The starting design is a 75-residue minibinder that lays the edge of its β-sheet against a LysR family transcriptional regulator from Alphaproteobacteria.

Target sequence: MSFFDRTPGYGTRHHSFLLRPNMRRLTCRAAAGYESYPLPASALFLTRCCENLNTFFRWHGDNTSDRQPMRHLRILTHIVDVARSGSIRRSAERMNITASALTRQIQDFEEELGTPVFERTAQGMRLNAAGELIVQHALTRAADLDQIRSRIADLQGVRRGHVTVVCSQAFARLDLPREIEACRRLHPLVSFSIRVLDHSRALEALRRYEADLALVLQPLPDREIQPLLHYTLPLCAVMAWDHPLARRDGAPVRLRACLEHRLALPERGMATRQALDAALLRLGQTDPEDIAVDSDSMELLTEYVRRAGAVTFQAASPLQGEEAGDLCLRPLDPRDAEPVSCVLGHLRGRVLSVAAAKFADQLARSLHARYGH

Starting binder: MLLEKKKDNYTLEIFKDVEKYAVYIDLFYKGLVVLDIEMEFDSEEDLQEEIKYLKENAEEVFEPLIEYVEKVYFR

A model of the two together, with the target as the first chain:
Amino acid sequence: MSFFDRTPGYGTRHHSFLLRPNMRRLTCRAAAGYESYPLPASALFLTRCCENLNTFFRWHGDNTSDRQPMRHLRILTHIVDVARSGSIRRSAERMNITASALTRQIQDFEEELGTPVFERTAQGMRLNAAGELIVQHALTRAADLDQIRSRIADLQGVRRGHVTVVCSQAFARLDLPREIEACRRLHPLVSFSIRVLDHSRALEALRRYEADLALVLQPLPDREIQPLLHYTLPLCAVMAWDHPLARRDGAPVRLRACLEHRLALPERGMATRQALDAALLRLGQTDPEDIAVDSDSMELLTEYVRRAGAVTFQAASPLQGEEAGDLCLRPLDPRDAEPVSCVLGHLRGRVLSVAAAKFADQLARSLHARYGH
Amino acid sequence: MLLEKKKDNYTLEIFKDVEKYAVYIDLFYKGLVVLDIEMEFDSEEDLQEEIKYLKENAEEVFEPLIEYVEKVYFR
């Protein structure tokens, strides 16, 4: 018995789910595993939706000619390159063709399409609205082809692939390296690229298909991100074990007590600094008096604290705390500081390659088991 | 975000996308996504009608999704 069997008339009935007749497409996914829901049988679930909404299945198979020949895939790659470089000349140099040849290829495509895709500005070539749609379509098609190649390789018993992750610094020291090693132990032909970026740059990397996955602190909710896991980490004070505030039981510490000591603070653009500043504002304190270090490097901050009688702040991962061993982490009292939000996700609507999907599932399950409360 | 609801260990998040005429519904259990739904519409008028329904009837959407998940996927 499915939800759709129990909720006919969603949108017009009490306690009913009506998939409206004008709904063009309905897709549904579920996580697998014990702590995750198994995916509904896609054919069964979609069949129930199609029986209730005659237009759903037909509109998924729209007969427009958006499946272009392989020749058009090549020109779309060139258009993406020109959009990124802003210069036909620079793109032509990378492609080992003349600028006039590339210009003609673009003009021929625009004529076939019936509309321009670029506009010329004082700063160079930029996509217009039609061009943005075409480039997004091209990037989606390329990702679909990569997924198909990955599935073919899996059928042939060769599990290879490349996974690109963007993350906040909090995850780069322990969580990601550990999960990468676990993945590579089982799949040694899978390789990884990790970039450390703030939330806004991470979202842009997802939009441009420059990253498969993002694991970030304090993202604002965004309709373009498909979250796989939401969780929180406490904001922790970090100090050497010989610091006066250090405690072996890891008991919470008051923010006011931390302010009585030398501070080494994350730079104001960092999520952990934003969380600290919010806590300071609630306390009525805006300017700590003894800030010895201000840095955008968590590595620098932890090394300074290891050598000096200072306190820094991190969104704590218990894995980092256990492996760091030589530094004391005390969560800030919940009365003083709210936990830091964390999100693992990918671009909404994107079909991940087999390697990226498996790593995403592994990572989500590991973090959920540790922090899913 | 259009709306967020919480009940027990479940969180429901609903987004609208006026550019694609779509609604996204994400259901989480203890932060882990357990169901995601995308509904696409033919027009903005159809989208706005669904948005109005969801805002007025969020509980009537949330509870059946929880029941579905508990009966079919946690058993």

The binder's fourth strand makes backbone hydrogen bonds with the target between Arg24 and Arg29, and at Leu228. Its second and third strands cover the target from Pro221 to His230, and several of its acidic side chains pair with target arginines. All structures and binding effects here are model predictions, and experiments might show otherwise. Each trial is compared with the reference, the best design up to that point.

The first trial puts asparagine in place of both Lys16 and Asp26, and phenylalanine in place of Tyr24. Lys16 grazes target Arg223, Tyr24 rests on target Arg223 and Arg348, and Asp26 bonds with target Gln226 and Arg348. Computed binding goes down sharply, and no reliable pose emerges. Losing the salt bridge to Arg348 is a plausible cause, though the changes are not separated.

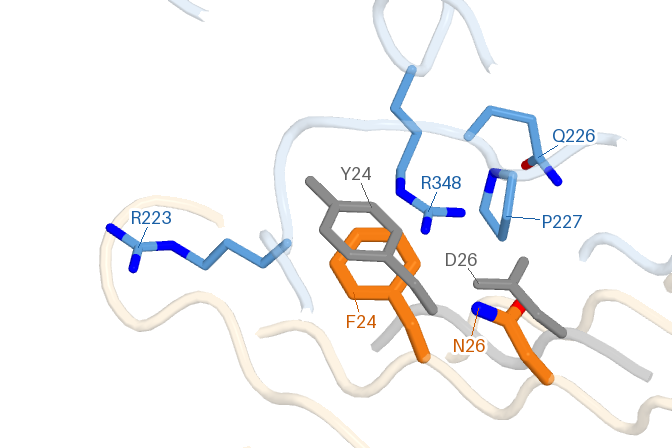
Asparagine in place of Asp26 and phenylalanine in place of Tyr24, with old side chains gray, new ones orange, and target residues including Arg223, Gln226 and Arg348 blue. Throughout, dashed lines are the polar contacts of just the one model drawn; only those that persist from model to model count as bonds in the text.

Next, the binder's helix takes alanine in place of Glu50, which pairs with target Arg20, and methionine in place of Leu65, which brushes target Phe3. Predicted binding is weaker. The binder shifts, Ala50 only skims target Phe57, and Met65 finds no lasting partner. The missing charge pair may explain the loss.

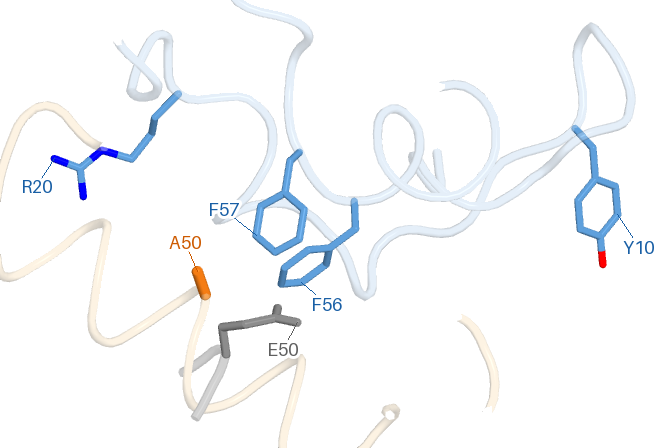
Alanine in place of Glu50, with target Arg20 and Phe57.

The third trial has leucine in place of Tyr29 and aspartate in place of Leu32. Tyr29 just reaches target His368, while Leu32 sits against target Leu229 and His368. This is a far poorer predicted binder, with no dependable placement. A carboxylate is costly to remove from water, so it probably suits the greasy site of Leu32 badly.

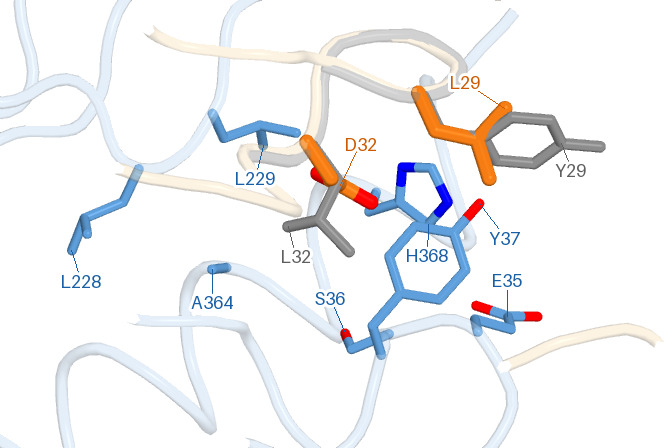
Aspartate in place of Leu32 and leucine in place of Tyr29, overlaid on the reference pose with target Tyr37, Leu229 and His368.

Glycine in place of Phe15 comes with serine in place of Asp26 and threonine in place of Val72. Phe15 covers the target loop from Pro221 to Arg223, Asp26 pairs with target Arg348, and Val72 has no steady contact. The combination is predicted to impair binding severely, and its pose is uncertain. Glycine removes an aromatic surface and may loosen the strand, while serine gives up the charge.

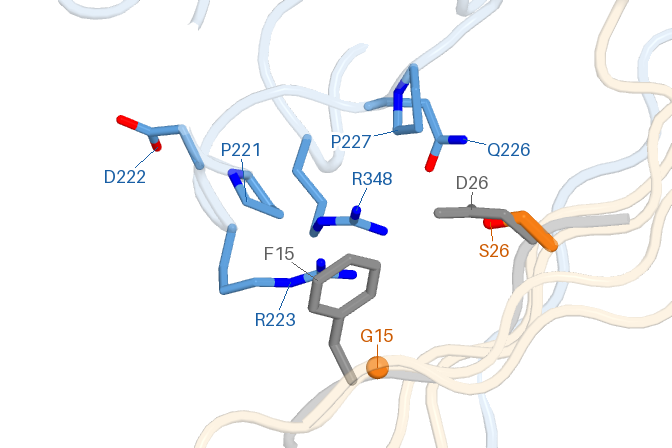
Glycine in place of Phe15 and serine in place of Asp26, with target Pro221, Arg223 and Arg348.

The fifth trial puts leucine in place of Met1, which touches target Pro221, and histidine in place of Tyr24, the ring against target Arg223 and Arg348. Predicted binding is much weaker. There is no trustworthy pose to inspect, but the smaller, more polar histidine may be a poorer platform for arginines.

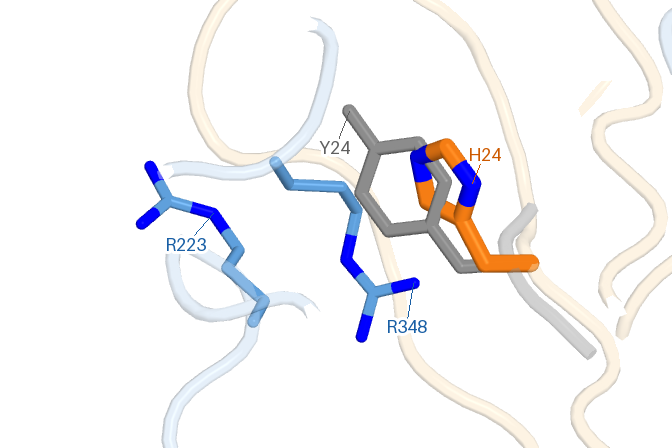
Histidine in place of Tyr24, overlaid on the reference pose with target Arg223 and Arg348.

Then come phenylalanine in place of Tyr10, glutamine in place of Met39 and aspartate in place of Pro64. Tyr10 has no regular partner, Met39 lies on target Met23 and Leu26, and Pro64, in the helix, grazes target Phe3. Computed binding goes up, and all three changes enter the reference.

In a shifted pose, binder Gln39 and Ile25 meet target Phe3. Binder Asp64 hydrogen-bonds to that residue's backbone and touches target Ser2, while binder Phe10 stays unengaged. A closer hold on the target's N-terminus seems to outweigh contacts lost at its Cys28 and Arg29. Removing proline may also ease the helix.

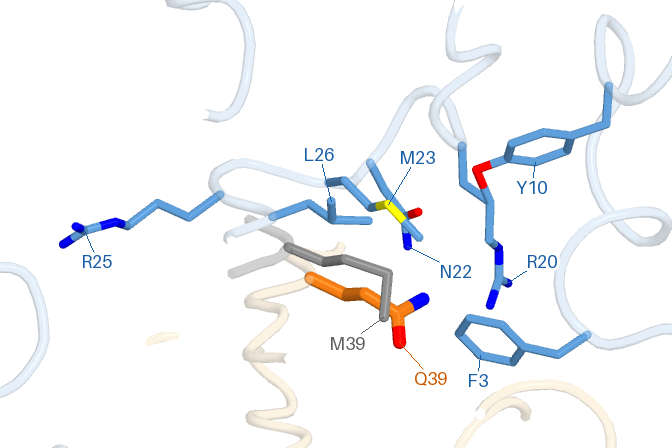
Glutamine in place of Met39, with target Phe3, Met23 and Leu26.

On the second strand, the next trial sets tryptophan in place of Glu13 and glutamate in place of Lys16. Glu13 hydrogen-bonds to target His230, and Lys16 lightly touches target Arg223. The result is a better predicted binder and becomes the reference. Trp13 spreads across target Pro221, Pro227 and His230, whereas Glu16 remains peripheral. Aromatic rings stack well on proline, making tryptophan the likelier contributor, although it is not tested alone.

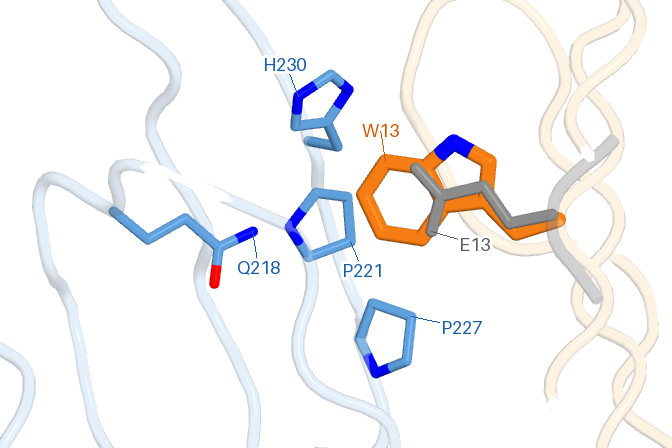
Tryptophan in place of Glu13, with target Pro221, Pro227 and His230.

The eighth trial brings methionine in place of Phe28, asparagine in place of Glu40 and glutamine in place of Phe74. On the target, the first touches Pro227 and His230, the second Asn22 and Arg24, and the third Leu39. Predicted binding is about the same, so the reference stays. As the pose shifts, Asn40 still leans on target Arg24, but Met28 only brushes target His230 and Gln74 disengages. The contacts do not explain why this costs so little.

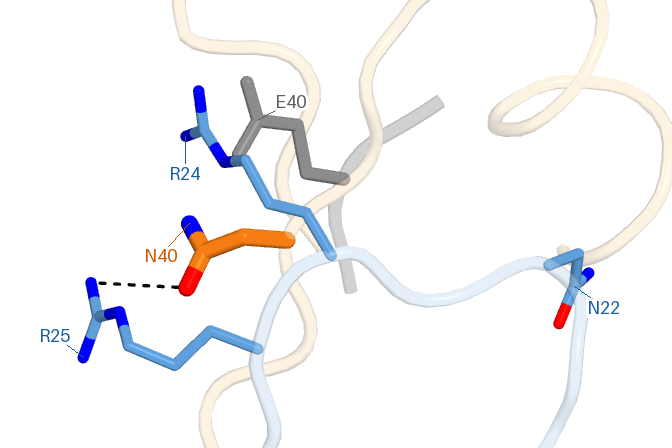
Asparagine in place of Glu40, with target Asn22, Arg24 and Arg25.

Alanine in place of Asp26 is combined with methionine in place of Val33 and leucine in place of Tyr53. Asp26 bonds with target Gln226 and Arg348, Val33 sits on target Pro227 and Leu228, and Tyr53 meets target Arg6. Computed binding drops steeply. In the altered pose, Met33 holds on to target Leu228, but Ala26 loses both polar links and Leu53 has no steady contact. Every removal of Asp26 so far accompanies a large loss, suggesting that its carboxylate matters.

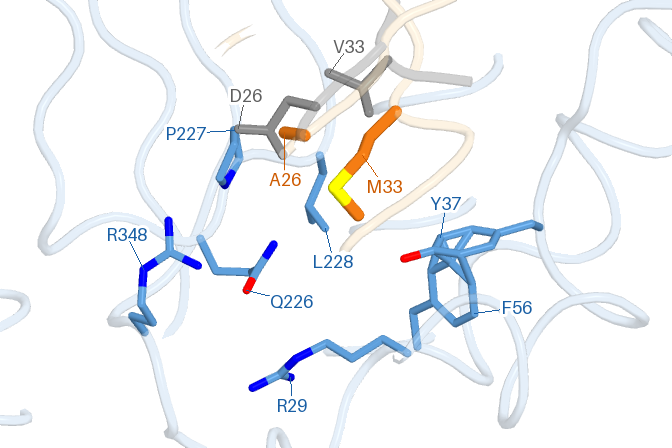
Methionine in place of Val33 and alanine in place of Asp26, with target Gln226, Leu228 and Arg348.

The tenth trial uses tryptophan in place of Tyr24, glutamine in place of Glu50 and methionine in place of Val61. Tyr24 lies against target Arg223 and Arg348, Glu50 now pairs with target Arg6 and Arg20, and Val61 touches target Phe3. These changes are predicted to impair binding greatly. The binder moves: Trp24 keeps only target Arg348, Gln50 trades salt bridges for hydrogen bonds to target Phe17 and Arg20, and Met61 also meets that phenylalanine. Looser holds on the target's arginines and Phe3 could both contribute.

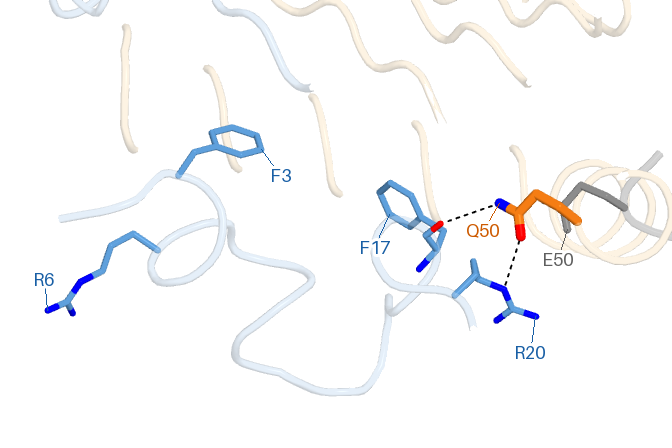
Glutamine in place of Glu50, with target Arg6, Phe17 and Arg20.

Tyrosine in place of Asp36 arrives with phenylalanine in place of Tyr68. Asp36 forms a salt bridge with target Arg29, while Tyr68 hydrogen-bonds to target His14 and contacts target Phe4 and Phe17. Computed binding holds level, leaving the reference unchanged. Tyr36 lies along target Thr27 and Gln226, keeping a backbone bond to the former, and Phe68 meets target Phe17 and Leu26. New packing may offset the lost polar links.

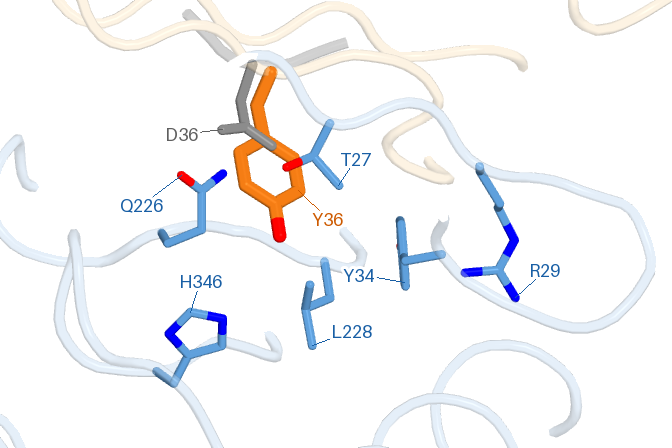
Tyrosine in place of Asp36, with target Thr27, Arg29 and Gln226.

The twelfth trial puts phenylalanine in place of Val33, histidine in place of Gln39 and tryptophan in place of Leu65. Val33 touches target Pro227 and Leu228, and the other two share target Phe3. Predicted binding is weaker. Phe33 adds target Ala31 and Gln226, but His39 moves to target Met23 and Leu26, and Trp65 to target Leu18. The bulkier rings may push the binder away from target Phe3, in a shift that also breaks binder Asp26's hydrogen bond.

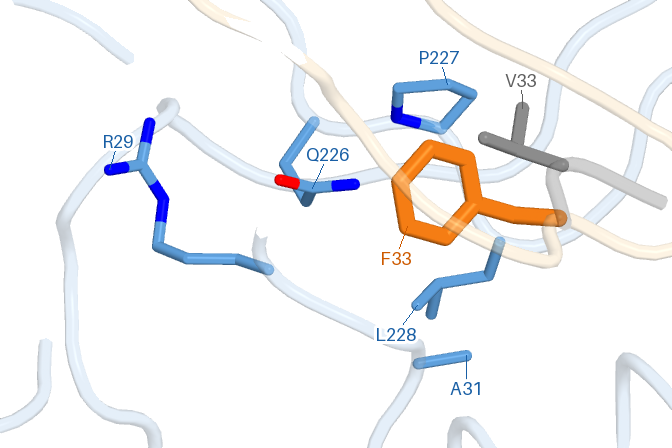
Phenylalanine in place of Val33, with target Ala31, Gln226, Pro227 and Leu228.

Tyrosine in place of Asp36, the partner of target Arg29, now comes with isoleucine in place of Tyr73, which rests on target Cys28 and Leu39. Predicted binding hardly moves, and neither change is kept. In a shifted pose, Tyr36 lies against target Arg29 and Gln226, and Ile73 finds target Ala30. The fourth strand forms different backbone bonds, which may compensate for what it loses.

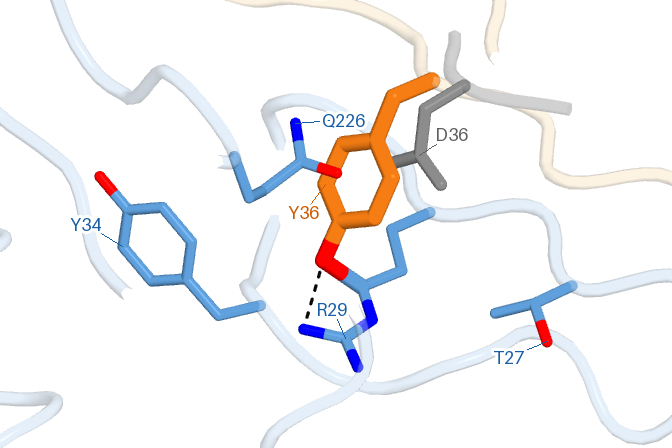
Tyrosine in place of Asp36, with target Arg29, Tyr34 and Gln226.

Another trial joins tyrosine in place of Asp36 with threonine in place of Glu38. These acids pair with target Arg29 and Arg24, respectively. The variant is an equally good predicted binder, or nearly so, and the reference stands. Both salt bridges go as the strand slides, with Tyr36 and Thr38 making backbone bonds to target Arg29 and Thr27. Backbone pairing seems more important here than these charges.

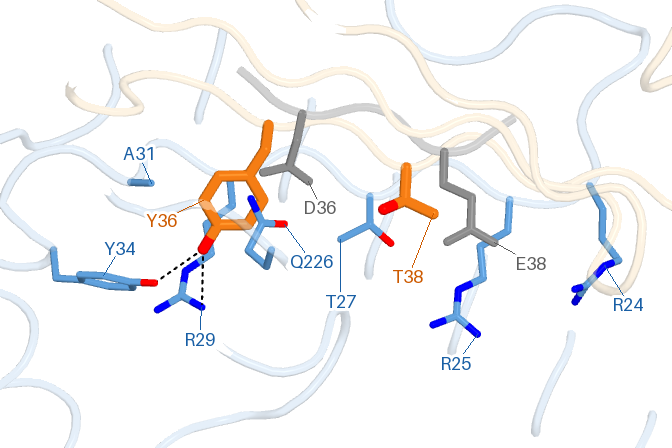
Tyrosine in place of Asp36 and threonine in place of Glu38, with target Arg24, Thr27 and Arg29.

The fifteenth trial has leucine in place of Glu16, which skims target Arg223, and arginine in place of Leu35, which nestles against target Leu26 and Cys28. Computed binding goes down. Leu16 remains marginal, and Arg35 makes only glancing contacts, including with target Arg6 and Arg29, as the binder shifts. A positive charge probably fits poorly in a nonpolar site flanked by arginines.

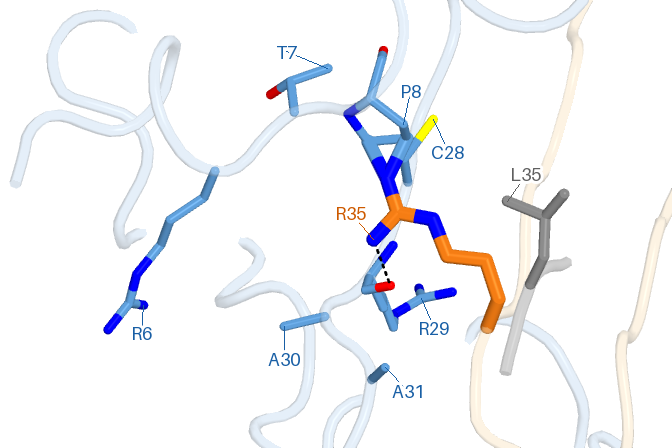
Arginine in place of Leu35, with target Arg6, Cys28 and Arg29.

The best design overall comes from the seventh trial, and its predicted binding is much stronger than that of the start. It carries Phe10, Trp13, Glu16, Gln39 and Asp64.

Final binder: MLLEKKKDNFTLWIFEDVEKYAVYIDLFYKGLVVLDIEQEFDSEEDLQEEIKYLKENAEEVFEDLIEYVEKVYFR

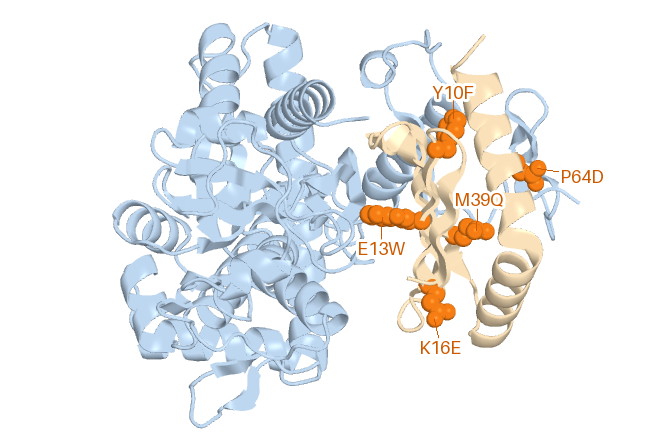
The whole final complex, with the target pale blue, the binder pale orange and the side chains that differ from the start as orange spheres.

The predictions favor a binder that covers the target's Pro221 to His230 stretch with aromatic rings, through Trp13, Phe15 and Tyr24. They favor acids at binder position 26, facing target Arg348, and position 50, facing target Arg6 and Arg20. The binder's fourth strand does best with its backbone paired and nonpolar Leu32, Val33 and Leu35 in place, while its Gln39 joins Val61, Asp64 and Leu65 on the helix around target Phe3.

Binder positions 28, 36, 38 and 40 appear more forgiving. The changes to avoid are charges at 32 or 35, neutral residues at 26 or 50, replacements for Phe15 or Tyr24, and added bulk at 33 or 65. Because every trial combines changes, these preferences for single positions remain inferences.